Biochemist: The target is a MarR-type helix-turn-helix protein from Sphingomonas, and the binder is an antibody Fv.

Target: MFVEPRWDMLLDLYVARLKELKISVSSLCVAANIPTTTALRHIAELVQHGEIKRTPDPTDQRRAFLDLSDHTFARMNDWIDHCL

Starting Fv: VH: QVQLVQSGAEVKKPGSSVKVSCKASGGSISTLDISWVRQAPGQGLEWMGWIRLIFGKTNYAQKFQGRVIITADESSNTAYMELNSLKSEDTAVYYCAKAGLSVDIYFDILVSEGLDIWGQGTMVTVSS VL: DIVLTQTPLSLPVSLGDQASISCRSSQSLLHSNGNTYLHWYLQKPGQSPKLLIYKVSNRASGVPDRFSGSGSGTDFTLKISRVEAEDLGVYFCSQDIHNPPITFGAGTKLELK

Where is the site?

Structural biologist: It spans helices around Ser26 and Leu40, a strand carrying Arg54, and the loop containing Gln61 to Arg63. Numbering is sequential along each chain; antibody residues are marked HC or LC, and unmarked ones belong to the target. All structures and binding outcomes here are computed, not measured.

Biochemist: The first round changes HC valine 103 to isoleucine and isoleucine 105 to valine, in CDR-H3. True or false: it is predicted to outperform the start.

Structural biologist: False, they roughly tie, so the start remains the current lead. HC Ile103 trades Ser26 for Val30 and Thr36, while the shorter HC Val105 only grazes Val30. Gains and losses may cancel.

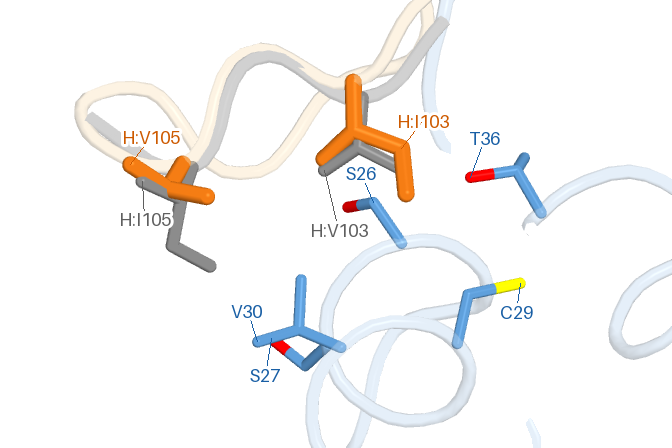
HC valine 103 to isoleucine and isoleucine 105 to valine near Ser26, Val30 and Thr36, with old side chains gray, new ones orange and target residues blue. The close-ups each come from a single predicted structure, whose polar contacts are dashed; the text goes by what most predictions agree on, which may be fewer bonds.

Biochemist: Are HC isoleucine 54 to glycine and isoleucine 109 to leucine likely to make it stickier?

Structural biologist: No, likely far less sticky. In the current lead, CDR-H2's HC Ile54 nestles against Leu40, Ile43 and Ala44, and HC Ile109 against Arg62 and Arg63. The variant cannot be placed reliably, but glycine plausibly leaves that hydrophobic patch uncovered.

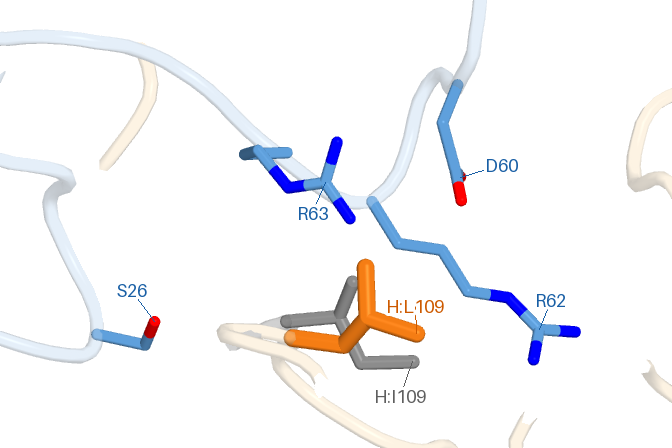
HC isoleucine 109 to leucine near Ser26, Arg62 and Arg63.

Biochemist: What's the predicted outcome of HC phenylalanine 55 to tyrosine with aspartate 108 to proline?

Structural biologist: A large reduction. HC Phe55 lies against Val25 and Arg62 through Ala64, while HC Asp108 hydrogen-bonds to Ser24, Ser26, Ser27 and Arg63. The new binding mode is uncertain, though proline lacks both the carboxylate and a backbone NH.

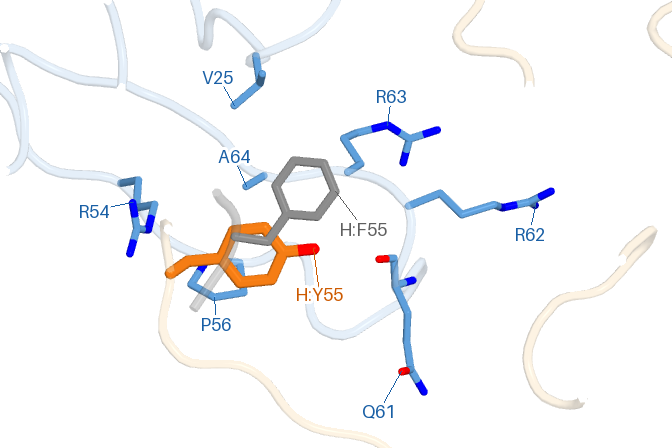
HC phenylalanine 55 to tyrosine, overlaid on the earlier pose, near Val25 and Gln61 through Ala64.

Biochemist: Good or bad for predicted binding: HC isoleucine 54 to aspartate with leucine 110 to tryptophan?

Structural biologist: Very bad, and no dependable pose emerges. Aspartate would bring charge to the hydrophobic patch, and tryptophan might crowd the backbone hydrogen bond between HC Leu110 and Arg62.

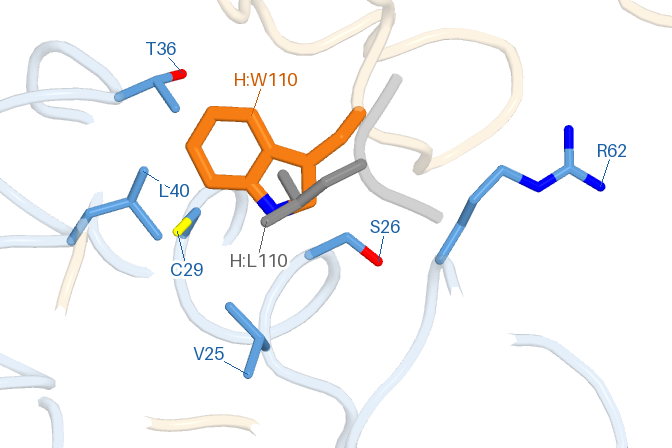
HC leucine 110 to tryptophan, overlaid on the earlier pose, near Ser26, Leu40 and Arg62.

Biochemist: Would you keep or drop HC threonine 31 to serine with lysine 57 to isoleucine?

Structural biologist: Keep it; predicted binding improves greatly, making this the current lead. CDR-H1's HC Ser31 retains Leu40 but releases Arg41, and HC Ile57 adds Gln61 to its Pro56 contact. HC Phe55 also reaches Gln61, HC Leu101 meets Leu40, and HC Leu110 gains a backbone bond to Ser26 as HC Asp108 loses its bonds there. Removing a positive charge near this arginine-rich surface may help, but neither change is isolated.

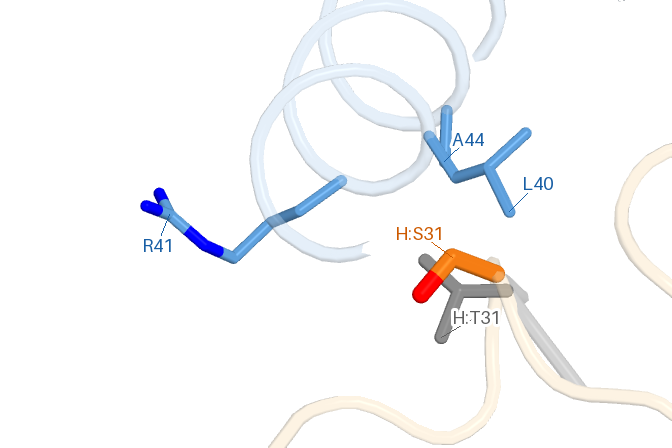
HC threonine 31 to serine near Leu40, Arg41 and Ala44.

Biochemist: True or false: HC phenylalanine 107 to methionine with LC histidine 31 to asparagine would outperform the current lead.

Structural biologist: True, it is predicted to, and both changes carry forward. HC Met107 preserves the backbone bond to Arg63. LC His31 only brushes Arg62, and its replacement makes no lasting contact. These contacts don't explain the gain.

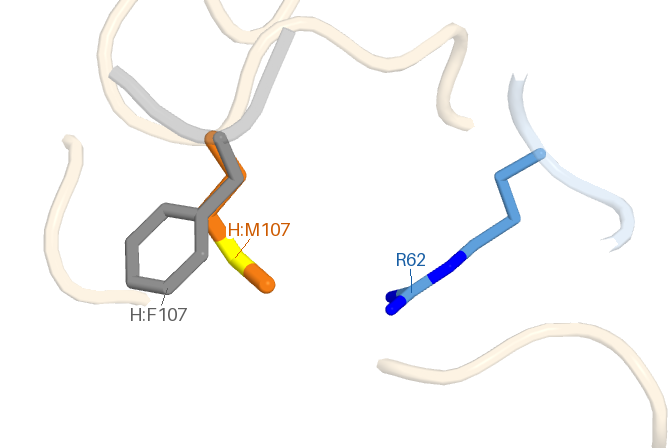
HC phenylalanine 107 to methionine, shown with Arg62.

Biochemist: Are HC serine 30 to glutamate and leucine 53 to phenylalanine likely to make it stickier?

Structural biologist: No, likely less sticky. HC Ser30 hydrogen-bonds to Gln48, whereas the longer glutamate merely skims Ala44 and Gln48. HC Phe53 keeps the backbone bond to Arg54, so the lost serine bond is a plausible cause.

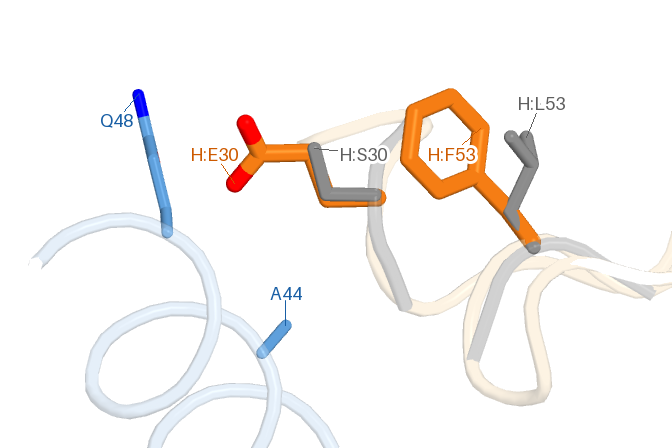
HC serine 30 to glutamate and leucine 53 to phenylalanine, with Ala44 and Gln48.

Biochemist: What's the expected outcome of HC phenylalanine 55 to valine with leucine 110 to isoleucine?

Structural biologist: A large reduction. Valine reaches only Ala64, where the ring also covers Val25 and Gln61 through Arg63. HC Ile110 touches Val25 and Ser26 but loses Leu40 and the Ser26 hydrogen bond. HC Trp50 and HC Arg52 release Gln61, and a new salt bridge from HC Asp108 to Arg63 apparently cannot compensate.

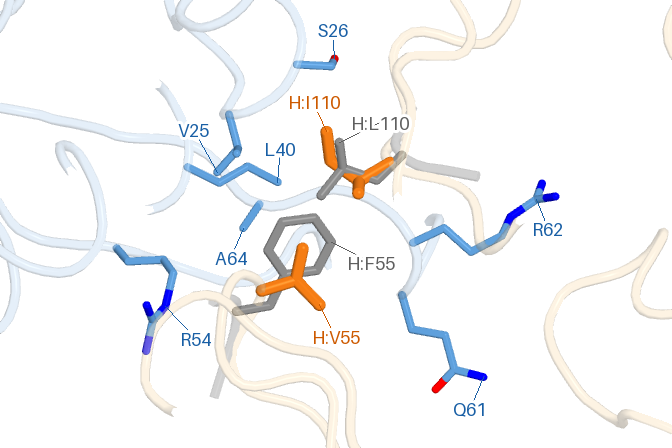
HC phenylalanine 55 to valine and leucine 110 to isoleucine near Val25, Leu40, Arg62 and Ala64.

Biochemist: Good or bad: HC serine 31 to glycine with isoleucine 54 to phenylalanine?

Structural biologist: Very bad, by prediction. Glycine hardly reaches Leu40. HC Phe54 keeps isoleucine's contacts and adds packing with Val25 and Arg54, but HC Ser30 loses Gln48, HC Trp50 loses Gln61, and HC Leu53 loses Arg54. The ring may fit at its neighbors' expense.

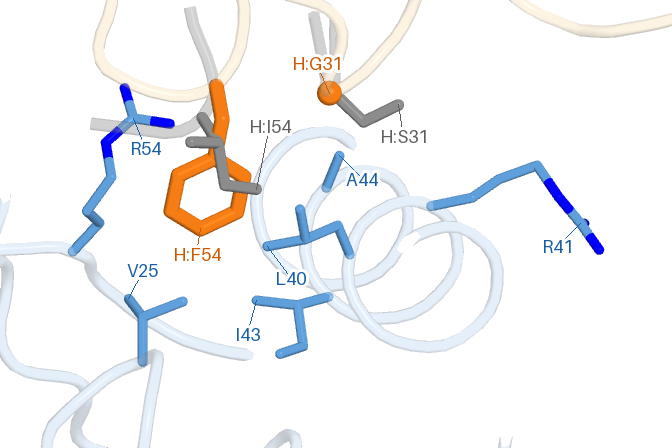
HC serine 31 to glycine and isoleucine 54 to phenylalanine near Val25, Leu40, Ile43 and Ala44.

Biochemist: Keep or drop HC isoleucine 54 to asparagine with isoleucine 109 to threonine?

Structural biologist: Drop it; predicted binding suffers. Asparagine hydrogen-bonds to the Leu40 backbone but gives up the hydrophobic packing, and threonine holds Arg62 but not Arg63. Contacts with Gln61 and Val30 also slip, though HC Ser31 gains Arg41. Polar groups seem poor substitutes here.

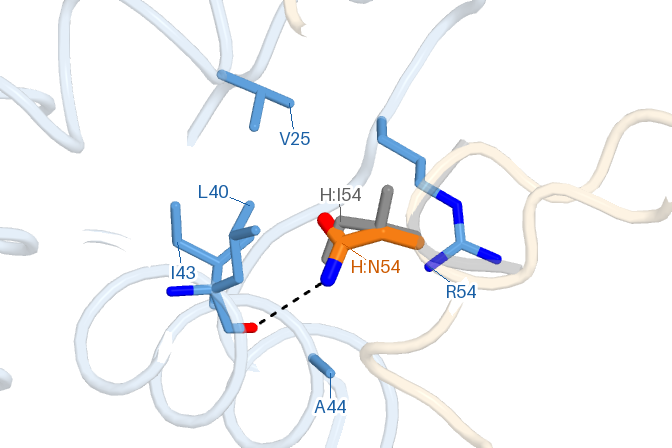
HC isoleucine 54 to asparagine near Leu40, Ile43, Ala44 and Arg54.

Biochemist: True or false: HC serine 31 to asparagine with leucine 101 to glutamate would outperform the current lead.

Structural biologist: False, it is predicted to fall far behind. Both original residues rest against Leu40. The variant's placement is unresolved, but a larger polar group and a charge may be unwelcome beside that leucine.

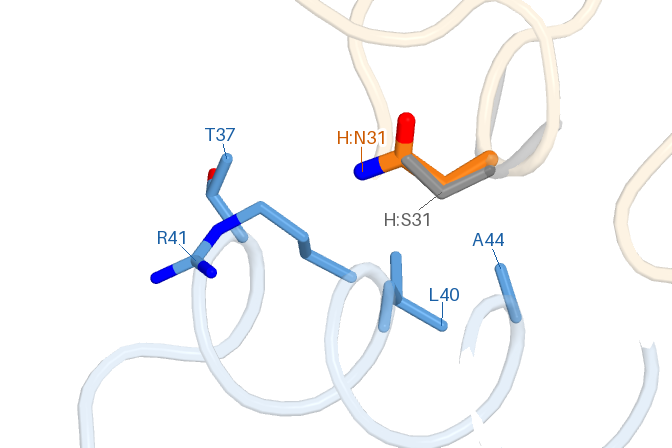
HC serine 31 to asparagine near Thr37, Leu40 and Arg41.

Biochemist: Are HC glycine 56 to proline and leucine 110 to proline likely to make it stickier?

Structural biologist: No, likely much less sticky, with no trustworthy pose. HC Gly56 sits at the fringe of Arg54, while HC Leu110 makes backbone bonds to Ser26 and Arg62. Proline restricts the backbone and cannot donate a hydrogen bond, so either loop could be disrupted.

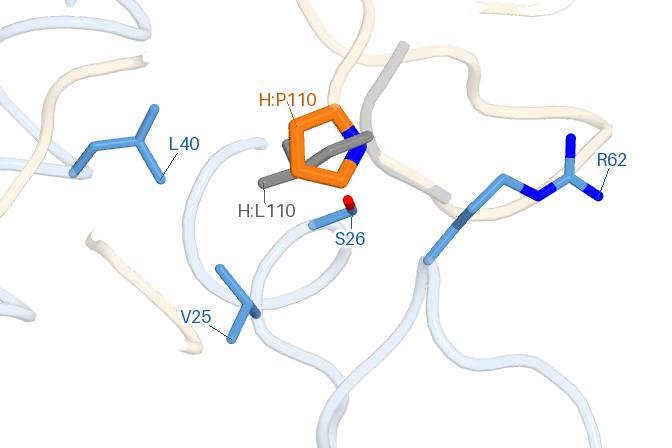
HC leucine 110 to proline near Ser26, Leu40 and Arg62.

Biochemist: What's the modelled outcome of HC methionine 107 to tyrosine with leucine 110 to valine?

Structural biologist: A large reduction. Tyrosine retains the Arg63 backbone bond. Valine, like isoleucine earlier, keeps Arg62 but loses Leu40 and the Ser26 hydrogen bond, suggesting that leucine's shape matters. LC Asn99 picks up Arg62, while HC Trp50 loses Gln61.

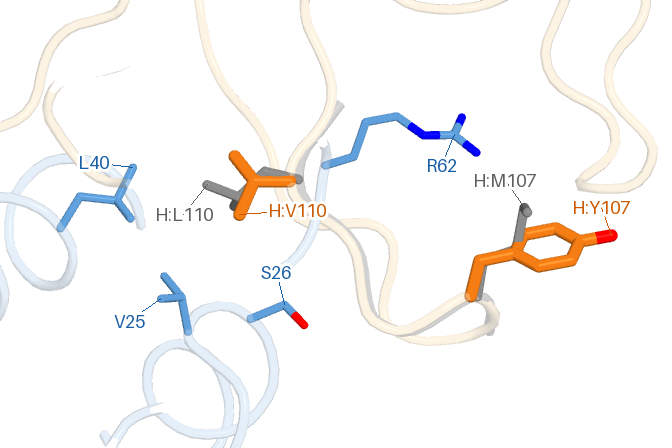
HC methionine 107 to tyrosine and leucine 110 to valine, with Ser26, Leu40 and Arg62.

Biochemist: Good or bad for predicted binding: HC phenylalanine 55 to valine with leucine 101 to phenylalanine?

Structural biologist: Very bad. HC Phe101 still meets Leu40, but HC Val55 again reaches only Ala64, and HC Trp50 and HC Arg52 again release Gln61. HC Ser30 also loses Gln48. The repetition suggests that the HC Phe55 ring steadies the target loop.

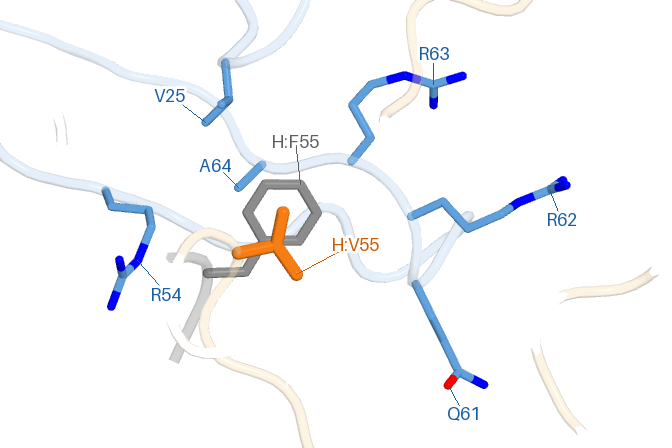
HC phenylalanine 55 to valine near Val25 and Gln61 through Ala64.

Biochemist: Keep or drop HC serine 30 to glycine with aspartate 108 to alanine?

Structural biologist: Drop it; predicted binding suffers badly. Glycine forfeits the Gln48 bond and only brushes Ala44. Alanine exchanges bonds to Ser24, Ser27 and Arg63 for a backbone bond to Ser26. Both lost polar groups probably matter.

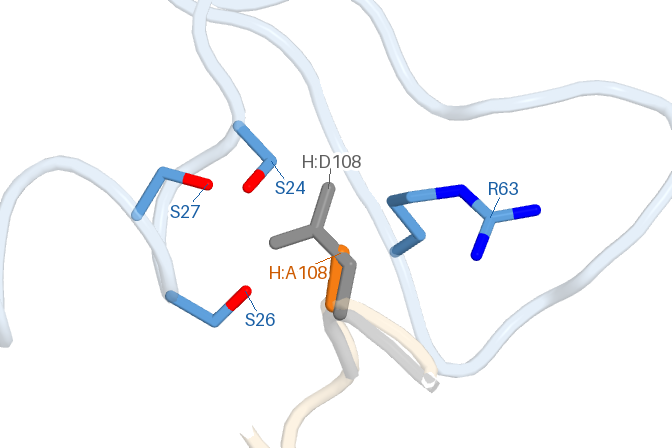
HC aspartate 108 to alanine near Ser24, Ser26, Ser27 and Arg63.

Biochemist: Which design comes out best?

Structural biologist: The one from round six, with HC Ser31, HC Ile57, HC Met107 and LC Asn31. It is predicted to bind far better than the start, through a confidently modelled interface.

Final Fv: VH: QVQLVQSGAEVKKPGSSVKVSCKASGGSISSLDISWVRQAPGQGLEWMGWIRLIFGITNYAQKFQGRVIITADESSNTAYMELNSLKSEDTAVYYCAKAGLSVDIYMDILVSEGLDIWGQGTMVTVSS VL: DIVLTQTPLSLPVSLGDQASISCRSSQSLLNSNGNTYLHWYLQKPGQSPKLLIYKVSNRASGVPDRFSGSGSGTDFTLKISRVEAEDLGVYFCSQDIHNPPITFGAGTKLELK

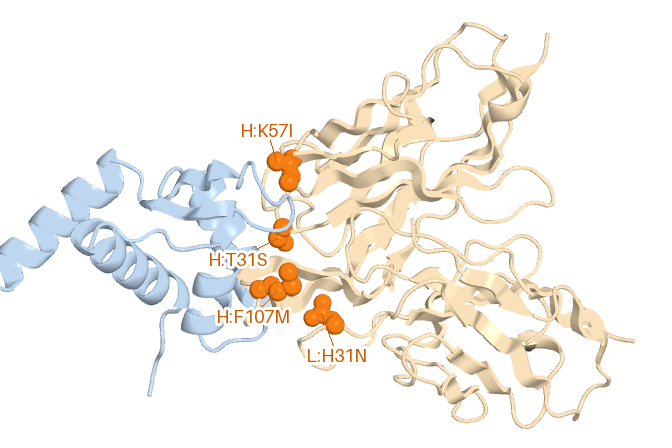
The final complex, with the target pale blue, the binder pale orange and changed side chains as orange spheres.

Biochemist: What does this target want from a binder?

Structural biologist: The predictions favor an interface carried by CDR-H2 and CDR-H3, though paired changes leave each position's role an inference. Hydrophobic shapes should match: HC Ile54 on the Leu40, Ile43 and Ala44 patch, HC Phe55 between Val25 and the Gln61 loop, uncharged HC Ile57 by Pro56, and HC Leu101 and HC Leu110 against Leu40, with a small HC Ser31 alongside.

They also favor HC Ser30 bonding to Gln48, HC Asp108 to Ser24 and Ser27, and the backbone of HC 107 to 110 gripping Ser26, Arg62 and Arg63. They disfavor proline in these loops, charge beside Leu40, shrinking HC Phe55, and replacing HC Ile54 or HC Leu110, even with other hydrophobic residues.